# Designing a nanobody against a histidine-containing phosphotransfer protein

The target is a histidine-containing phosphotransfer protein from the mulberry family, Moraceae, possibly a single domain of it. The site lies mostly on helices, with neighbouring loops at its edges.

Target sequence: MEPNSTDPLREQLAIMRNSLLDEKMLDIHFRLLETLELENKEKPNFVEDTMNMYFESSAEKIAIFEDALENPPSDFSDLKRHIYQFKGSSGSVGAIKVMNEVVRLIECIDKGDIEGAKIVVQHIKKERDTLEGRLEPYFQVSFRSNYQKSIFDSLY

The binder is a 117-residue nanobody whose starting version cannot be placed on the target with confidence.

Starting sequence: EVQLVESGGGLVQTGGSLRLSCTASGSLSILSRMGWYRQVPGTQYELVAGISSRGRKVYEDSVKGRFTISRDNAKNTLYLQMNSLKPEDTGMYYCAGYLYFRGDPSWGQGTQVTVSS

In silico complex, binder last:
């Protein structure tokens, strides 16, 4: 029999994830990450590791955007490459509110609206930080469940 | 690959305190999570406390309220503050660290903690 769906920690995680999906903080791509973690015992911390990497990368991208908008280049090609990379990574992890603001940033850059772009970057930062904060209780529960299981399996 | 070295073990009386340290050979930023484990003589290793790269903490039930795990990224060091020590806390204490996307840890060599009556 599979590890059953009555595991209290797994039920708690499902409730937390469904709430975030209902609020549109996340989309189904996050659910895919959860599925991949359950299917791969050799990567028991996959969702948390993926999201940590996303949040580290997003912070780096936002800093690049802020610097470029304070010292605008004559050619926005390099900045747009970073913006599209960030759109892709946000979509891949289900960060739909962040991704939507990144689309608005692209629109500002295409119009040459630098002041509008600065405002949108602050919205991106706010949505990214909000998502990170909303995922904190989810990962507290997930870390407890996955960490204890992983430790036992690794030692034997 | 990360090398981990524990220190701070020793002999202490019941009710006493010790602070264990685990210094990494490189930046802690490459580790997704770290932990302290102990081995009761003749038996299996057990988790004492764990900490994620974001500071999430877990504790074995028998040490909650007495032990505190923490890390100092500037010193590349993991700590275990152990208060109100009991004889059943006696054992070899190991630091462990996990690289991102890995389920197998790097281990230190261990440091002995002995709690006398």
């Amino acid at each position: 029999m599979e590890p059953n769906s009555t595991d209290p920690l797994r039920e708690q995680l499902a409730i937390m994830r469904n709430s975030l999906l209902d609020e549109k903080m996340l989309d189904i791509h996050f659910r895919l990450l959860e599925t991949l973690e359950l299917e791969n015992k050799e990567k028991p911390n996959f969702v948390e590791d993926t999201m940590n990497m996303y949040f580290e990368s997003s912070a780096e991208k936002i800093a690049i955007f802020e610097d470029a908008l304070e010292n605008p280049p004559s050619d926005f090609s390099d900045l747009k490459r970073h913006i599209y990379q960030f759109k892709g990574s946000s979509g891949s992890v289900g960060a739909i509110k962040v991704m939507n603001e990144v689309v608005r940033l692209i629109e500002c850059i295409d119009k040459g609206d630098i002041e509008g772009a600065k405002i949108v970057v602050q919205h991106i930062k706010k949505e990214r930080d909000t998502l990170e904060g909303r995922l904190e209780p989810y990962f507290q529960v997930s870390f407890r469940s996955n960490y204890q299981k992983s430790i036992f399996d690794s030692l034997y | 690959e990360v090398q981990l070295v524990e220190s701070g073990g020793g002999l202490v009386q019941t009710g006493g305190s010790l602070r264990l340290s685990c210094t990494a050979s490189g930046s802690l930023s490459i580790l997704s999570r770290m932990g302290w484990y102990r081995q009761v003589p003749g038996t299996q290793y057990e988790l004492v406390a764990g900490i994620s790269s974001r500071g999430r903490k877990v504790y074995e039930d028998s040490v909650k309220g007495r032990f505190t795990i923490s890390r100092d990224n500037a010193k590349n060091t993991l700590y275990l503050q152990m208060n109100s020590l009991k004889p059943e806390d006696t054992g070899m204490y190991y630091c462990a660290g996990y690289l991102y996307f890995r389920g197998d840890p790097s281990w230190g060599q261990g440091t002995q903690v002995t709690v006398s009556s």

All structures and outcomes here are computed predictions, and none has been tested experimentally. Residues are numbered sequentially along each chain, not by an antibody scheme. Each variant is made from the running best and compared with it.

## The CDR3 loop

What does Arg102Asp do, reversing a CDR3 charge at a position with no reliably modelled contacts?

Result: It is predicted to impair binding. The variant also lacks a dependable placement, so contacts cannot explain the loss.

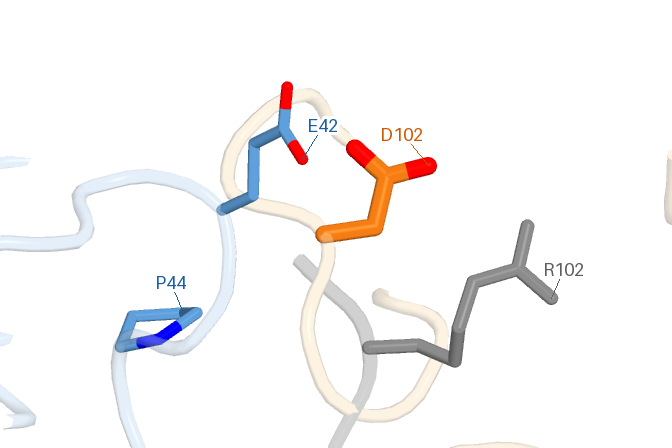
Arg102Asp near target Glu42 and Pro44, with the old side chain in gray, the new one in orange and target residues in blue. These views use one predicted model apiece and draw its polar contacts as dashes; a bond that most other predictions lack is treated as absent in the text.

How does Asp104Leu fare, swapping a nearby acid, also without known contacts, for a hydrophobic side chain?

Result: Binding is again predicted to be impaired. The placement stays uncertain and offers no structural reason.

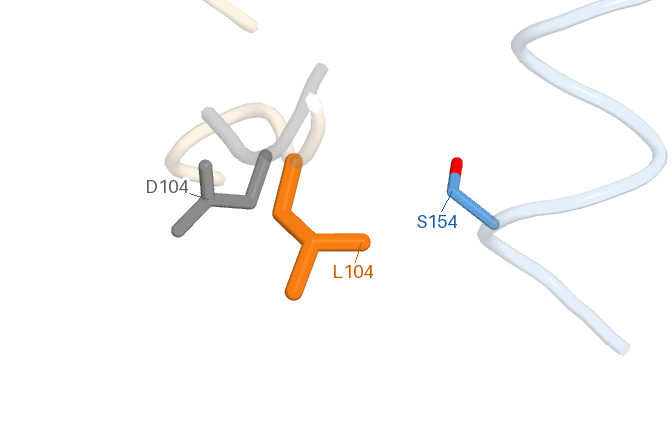
Asp104Leu near target Ser154.

## CDR2 and its partners in CDR3

What happens with Arg56Phe + Tyr98Val, in CDR2 and CDR3 respectively, where neither old residue has an established contact?

Result: The pair is predicted to improve binding and becomes the running best. The nanobody now has a defined position, with Phe56 lying against target Glu136, Phe139, Gln140 and Phe143, and Val98 against target Ile151. Both plausibly bury hydrophobic surface, but the credit cannot be divided between them.

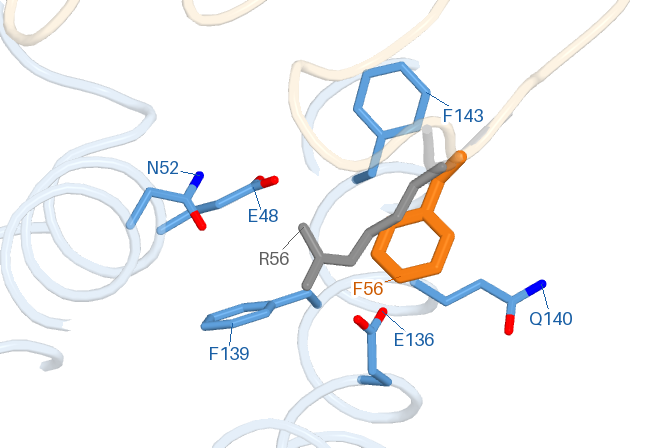
Arg56Phe with target Glu48, Asn52, Glu136, Phe139, Gln140 and Phe143.

Binder Val58, in CDR2, rests against target Phe143, Arg144 and Tyr147. What is the effect of Val58Tyr?

Result: This mutation is predicted to impair binding. Tyr58 keeps only the contact with target Phe143, suggesting that a bulky ring fits poorly here even among aromatic neighbours.

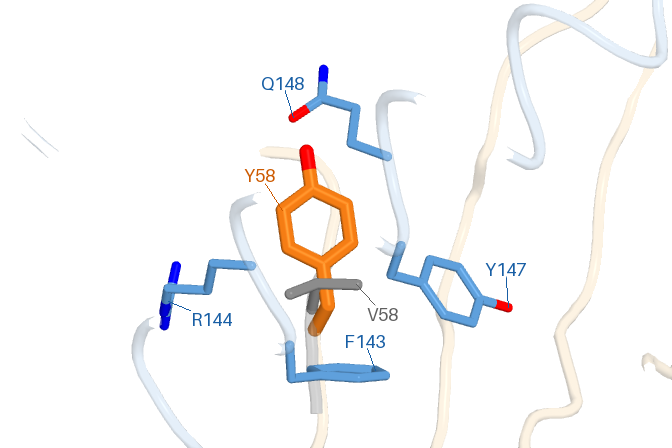
Val58Tyr with target Phe143, Arg144, Tyr147 and Gln148.

And what of Val58Asn, which replaces the same valine with a small polar residue?

Result: Predicted binding is about unchanged, and valine stays. Asn58 touches target Phe143 and Tyr147 but not Arg144. The position apparently does not need a hydrophobic side chain.

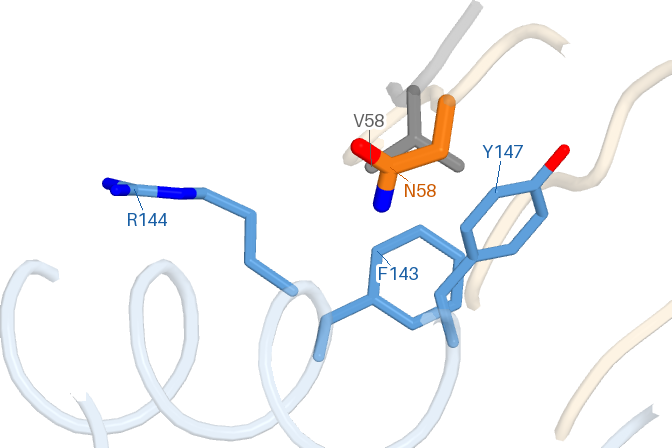
Val58Asn with target Phe143, Arg144 and Tyr147.

Binder Phe56 covers the patch around target Phe139 and Phe143. Binder Phe101, in CDR3, contacts target Phe46, Asp49, Thr50 and Met53, with a backbone hydrogen bond to Asp49. What does Phe56Lys + Phe101Met do?

Result: The combination is predicted to impair binding severely, and the nanobody can no longer be placed reliably. Losing the rings probably removes important packing, though this variant cannot show which matters more.

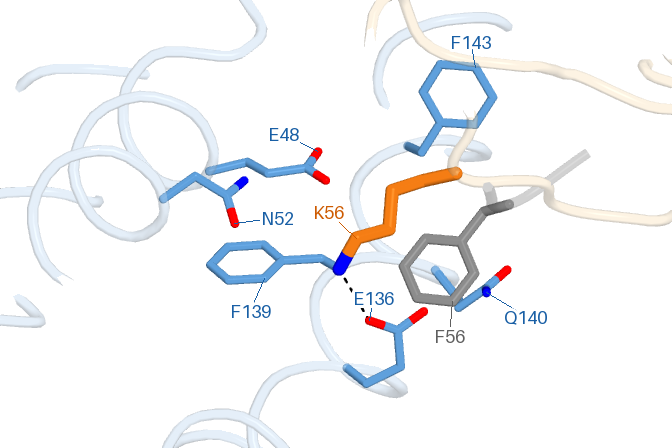
Phe56Lys with target Glu48, Asn52, Glu136, Phe139, Gln140 and Phe143.

How does Ser53Gly fare, given that this CDR2 serine hydrogen-bonds to target Asn52?

Result: The prediction is for impaired binding. Gly53 makes no lasting contact, and binder Arg54 loses its contact with target Phe139. The serine's hydroxyl may help hold the loop in position, while glycine also loosens the backbone.

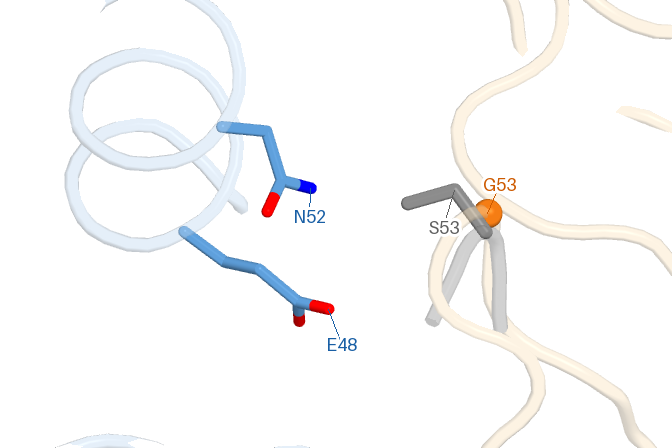
Ser53Gly with target Glu48 and Asn52.

## CDR3 and the helix it faces

Binder Tyr100 lies against target Asp49. What follows from Tyr100Arg?

Result: It is predicted to improve binding and joins the running best. Arg100 keeps the Asp49 contact and adds a salt bridge to target Glu56. Elsewhere, binder Ser32 gains a hydrogen bond to target Asn45, while binder Arg54 loses its packing against target Asn52. A long, positive side chain likely suits this acidic stretch of helix.

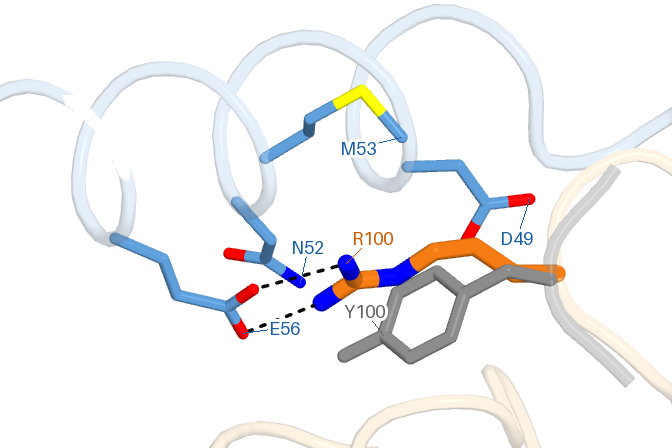
Tyr100Arg with target Asp49, Asn52, Met53 and Glu56.

What about Arg102Phe, where the arginine only grazes target Glu42, Pro44 and Asn45?

Result: Phenylalanine here is predicted to impair binding. It merely brushes target Glu42 and Pro44, and such faint contacts explain little. Since aspartate also fared worse, the positive charge may be useful near this acidic region.

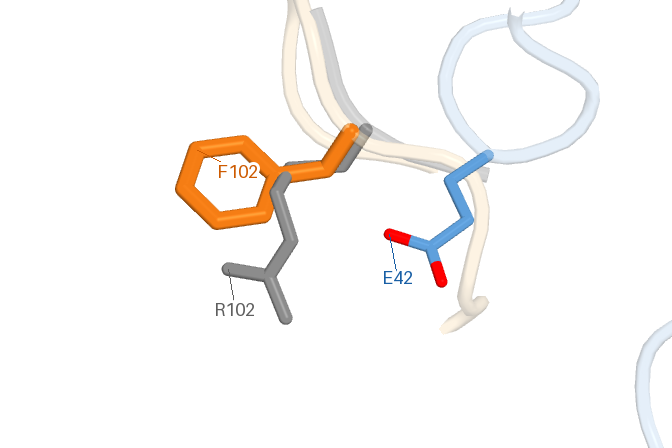
Arg102Phe with target Glu42.

## The aromatic contacts of CDR2 and CDR3

Binder Ser52 touches target Phe143, and binder Phe101 still meets target Phe46, Asp49, Thr50 and Met53. How does Ser52Asp + Phe101Leu do?

Result: Together they are predicted to impair binding greatly, leaving no trustworthy placement. A charge pressed against an aromatic ring could be costly, as could a smaller side chain at binder position 101. The two effects cannot be separated.

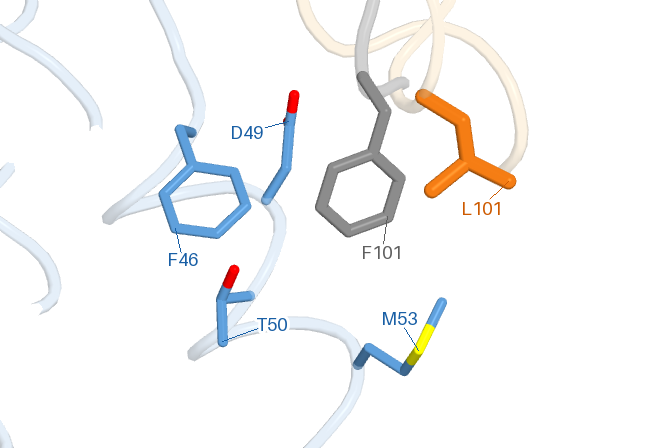
Phe101Leu, laid onto the running best's pose, with target Phe46, Asp49, Thr50 and Met53.

What does Phe56Lys do alone, replacing the ring that contacts target Glu136, Phe139, Gln140 and Phe143?

Result: This single mutation is predicted to impair binding drastically, and the defined placement disappears. Lysine might seem a match for target Glu136, but the patch appears to need hydrophobic cover more than a complementary charge.

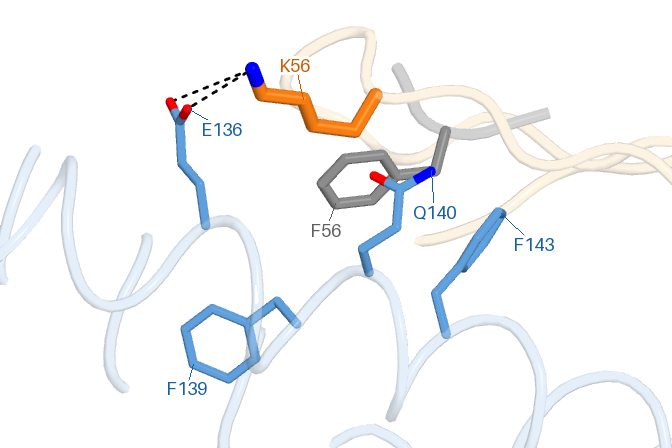
Phe56Lys with target Glu136, Phe139, Gln140 and Phe143.

What happens when Phe56Met + Phe101Gln puts flexible, uncharged side chains on the patches around target Phe139 and Phe46?

Result: Here too, predicted binding is heavily impaired and the placement becomes uncertain. That fits a need for rings, but methionine at binder position 56 is not tested alone, and binder Phe101 changes only alongside other mutations.

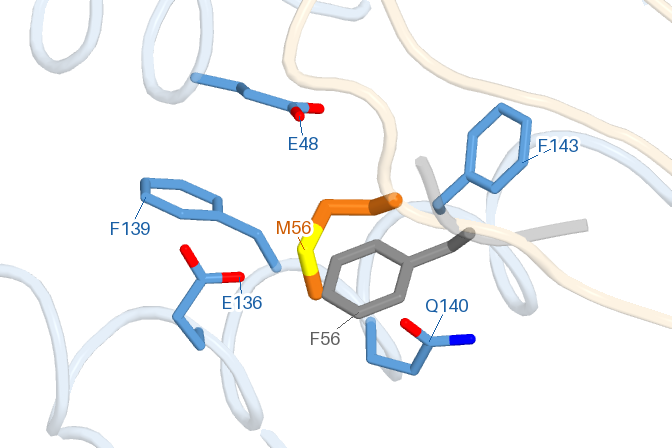
Phe56Met with target Glu48, Glu136, Phe139, Gln140 and Phe143.

## The side chains of CDR2 and CDR1

In the running best, binder Val58 now touches target Phe143 and Tyr147. What is the effect of Val58Asp?

Result: Predicted binding hardly changes, so valine is retained. Asp58 contacts only target Tyr147 and forms no salt bridge. Like asparagine, this short side chain seems tolerated without adding anything.

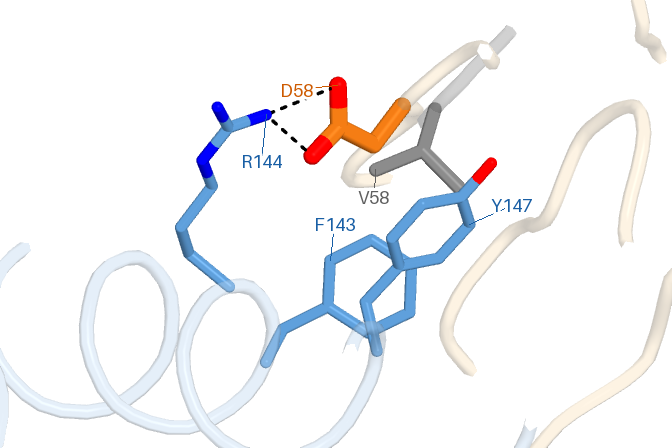
Val58Asp with target Phe143, Arg144 and Tyr147.

Binder Arg54 hydrogen-bonds to target Asn52, contacts Phe139, and forms salt bridges with Glu132 and Glu136. How does Arg54Phe fare?

Result: The swap is predicted to impair binding. Phe54 nestles against target Glu48, Met51, Asn52, Phe55 and Phe139. Binder Ser32 trades its hydrogen bond with target Asn45 for one with Asp49, binder Ser53 trades target Asn52 for a backbone bond to Glu48, and binder Arg100 gains a bond to target Asn52. These new contacts apparently do not repay the lost salt bridges.

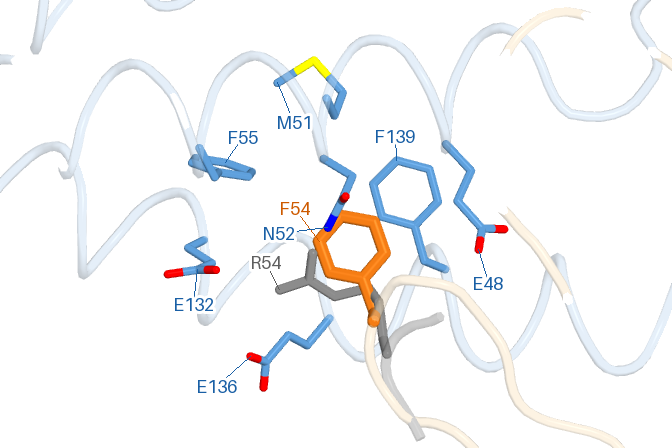
Arg54Phe with target Glu48, Met51, Asn52, Phe55, Glu132, Glu136 and Phe139.

In CDR1, binder Arg33 hydrogen-bonds to target Asn45, forms a salt bridge with Glu48, and lies against Phe143 and Ile151. What does Arg33Tyr do?

Result: Binding is predicted to be impaired. Tyr33 contacts target Phe143, Ile151 and Phe152, but both polar links vanish. Binder Ser32 gains a hydrogen bond to target Asp49, while binder Phe56 loses contact with target Phe143. Arginine probably serves better because it combines packing with charge pairing.

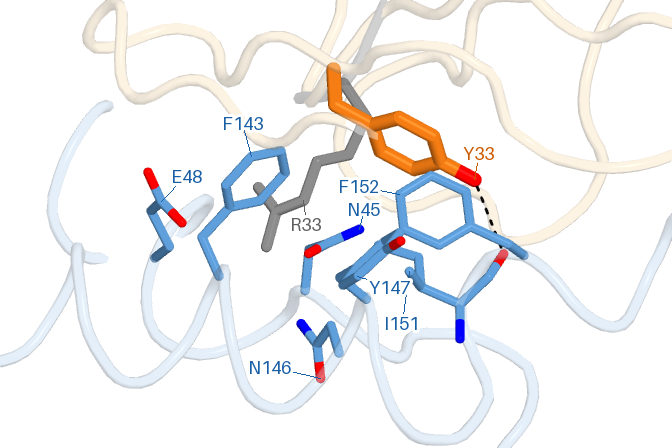
Arg33Tyr with target Asn45, Glu48, Phe143, Asn146, Tyr147, Ile151 and Phe152.

What comes of Val58Glu, replacing the valine beside target Phe143 and Tyr147 with a longer acid?

Result: It is predicted to improve binding and becomes the running best. Glu58 keeps both aromatic contacts and forms a salt bridge with target Arg144. Its extra methylene likely supplies the reach that aspartate lacks, without tyrosine's bulk, while asparagine has no charge to offer.

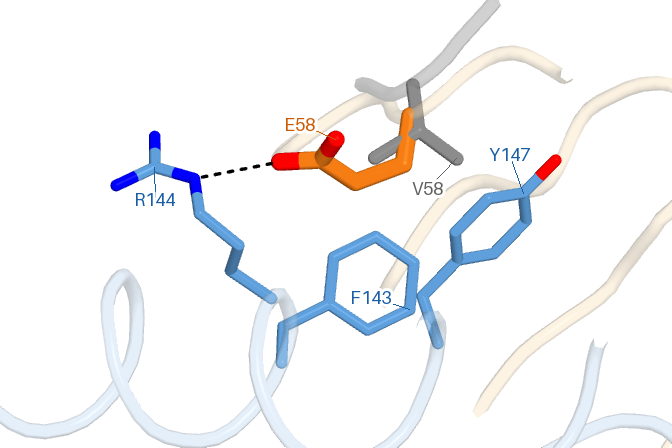
Val58Glu with target Phe143, Arg144 and Tyr147.

## The whole interface

The best design carries Arg56Phe + Val58Glu + Tyr98Val + Tyr100Arg. It is predicted to bind far better than the start, with moderate confidence in the modelled interface.

Final sequence: EVQLVESGGGLVQTGGSLRLSCTASGSLSILSRMGWYRQVPGTQYELVAGISSRGFKEYEDSVKGRFTISRDNAKNTLYLQMNSLKPEDTGMYYCAGVLRFRGDPSWGQGTQVTVSS

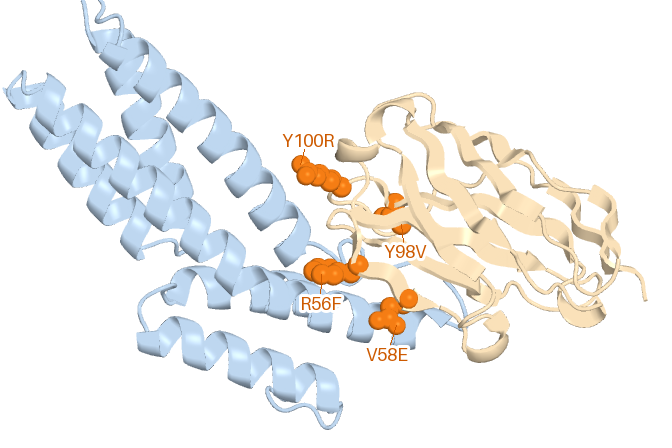
The final complex, with the target in pale blue, the binder in pale orange and side chains that differ from the start as orange spheres.

The predictions favor aromatic packing surrounded by matched charges. Binder Phe56 covers target Phe139 and Phe143, and has the clearest support as an anchor. Binder Phe101 sits against target Phe46 and Met53 and looks worth keeping, though its own contribution is not isolated. Neither is that of binder Val98.

Around these rings, long charged side chains are favored: binder Arg33 for target Glu48, binder Arg54 for target Glu132 and Glu136, binder Arg100 for target Glu56, and binder Glu58 for target Arg144. Binder Ser53 adds a hydrogen bond to target Asn52, and the framework contacts target Tyr147 and Leu155.

On the binder, the predictions argue against lysine at 56, a bulky ring at 58, glycine at 53, aspartate or phenylalanine at 102, and leucine at 104. They also discourage trading the salt-bridging arginines at 33 and 54 for aromatics, even when the rings find new surface to touch.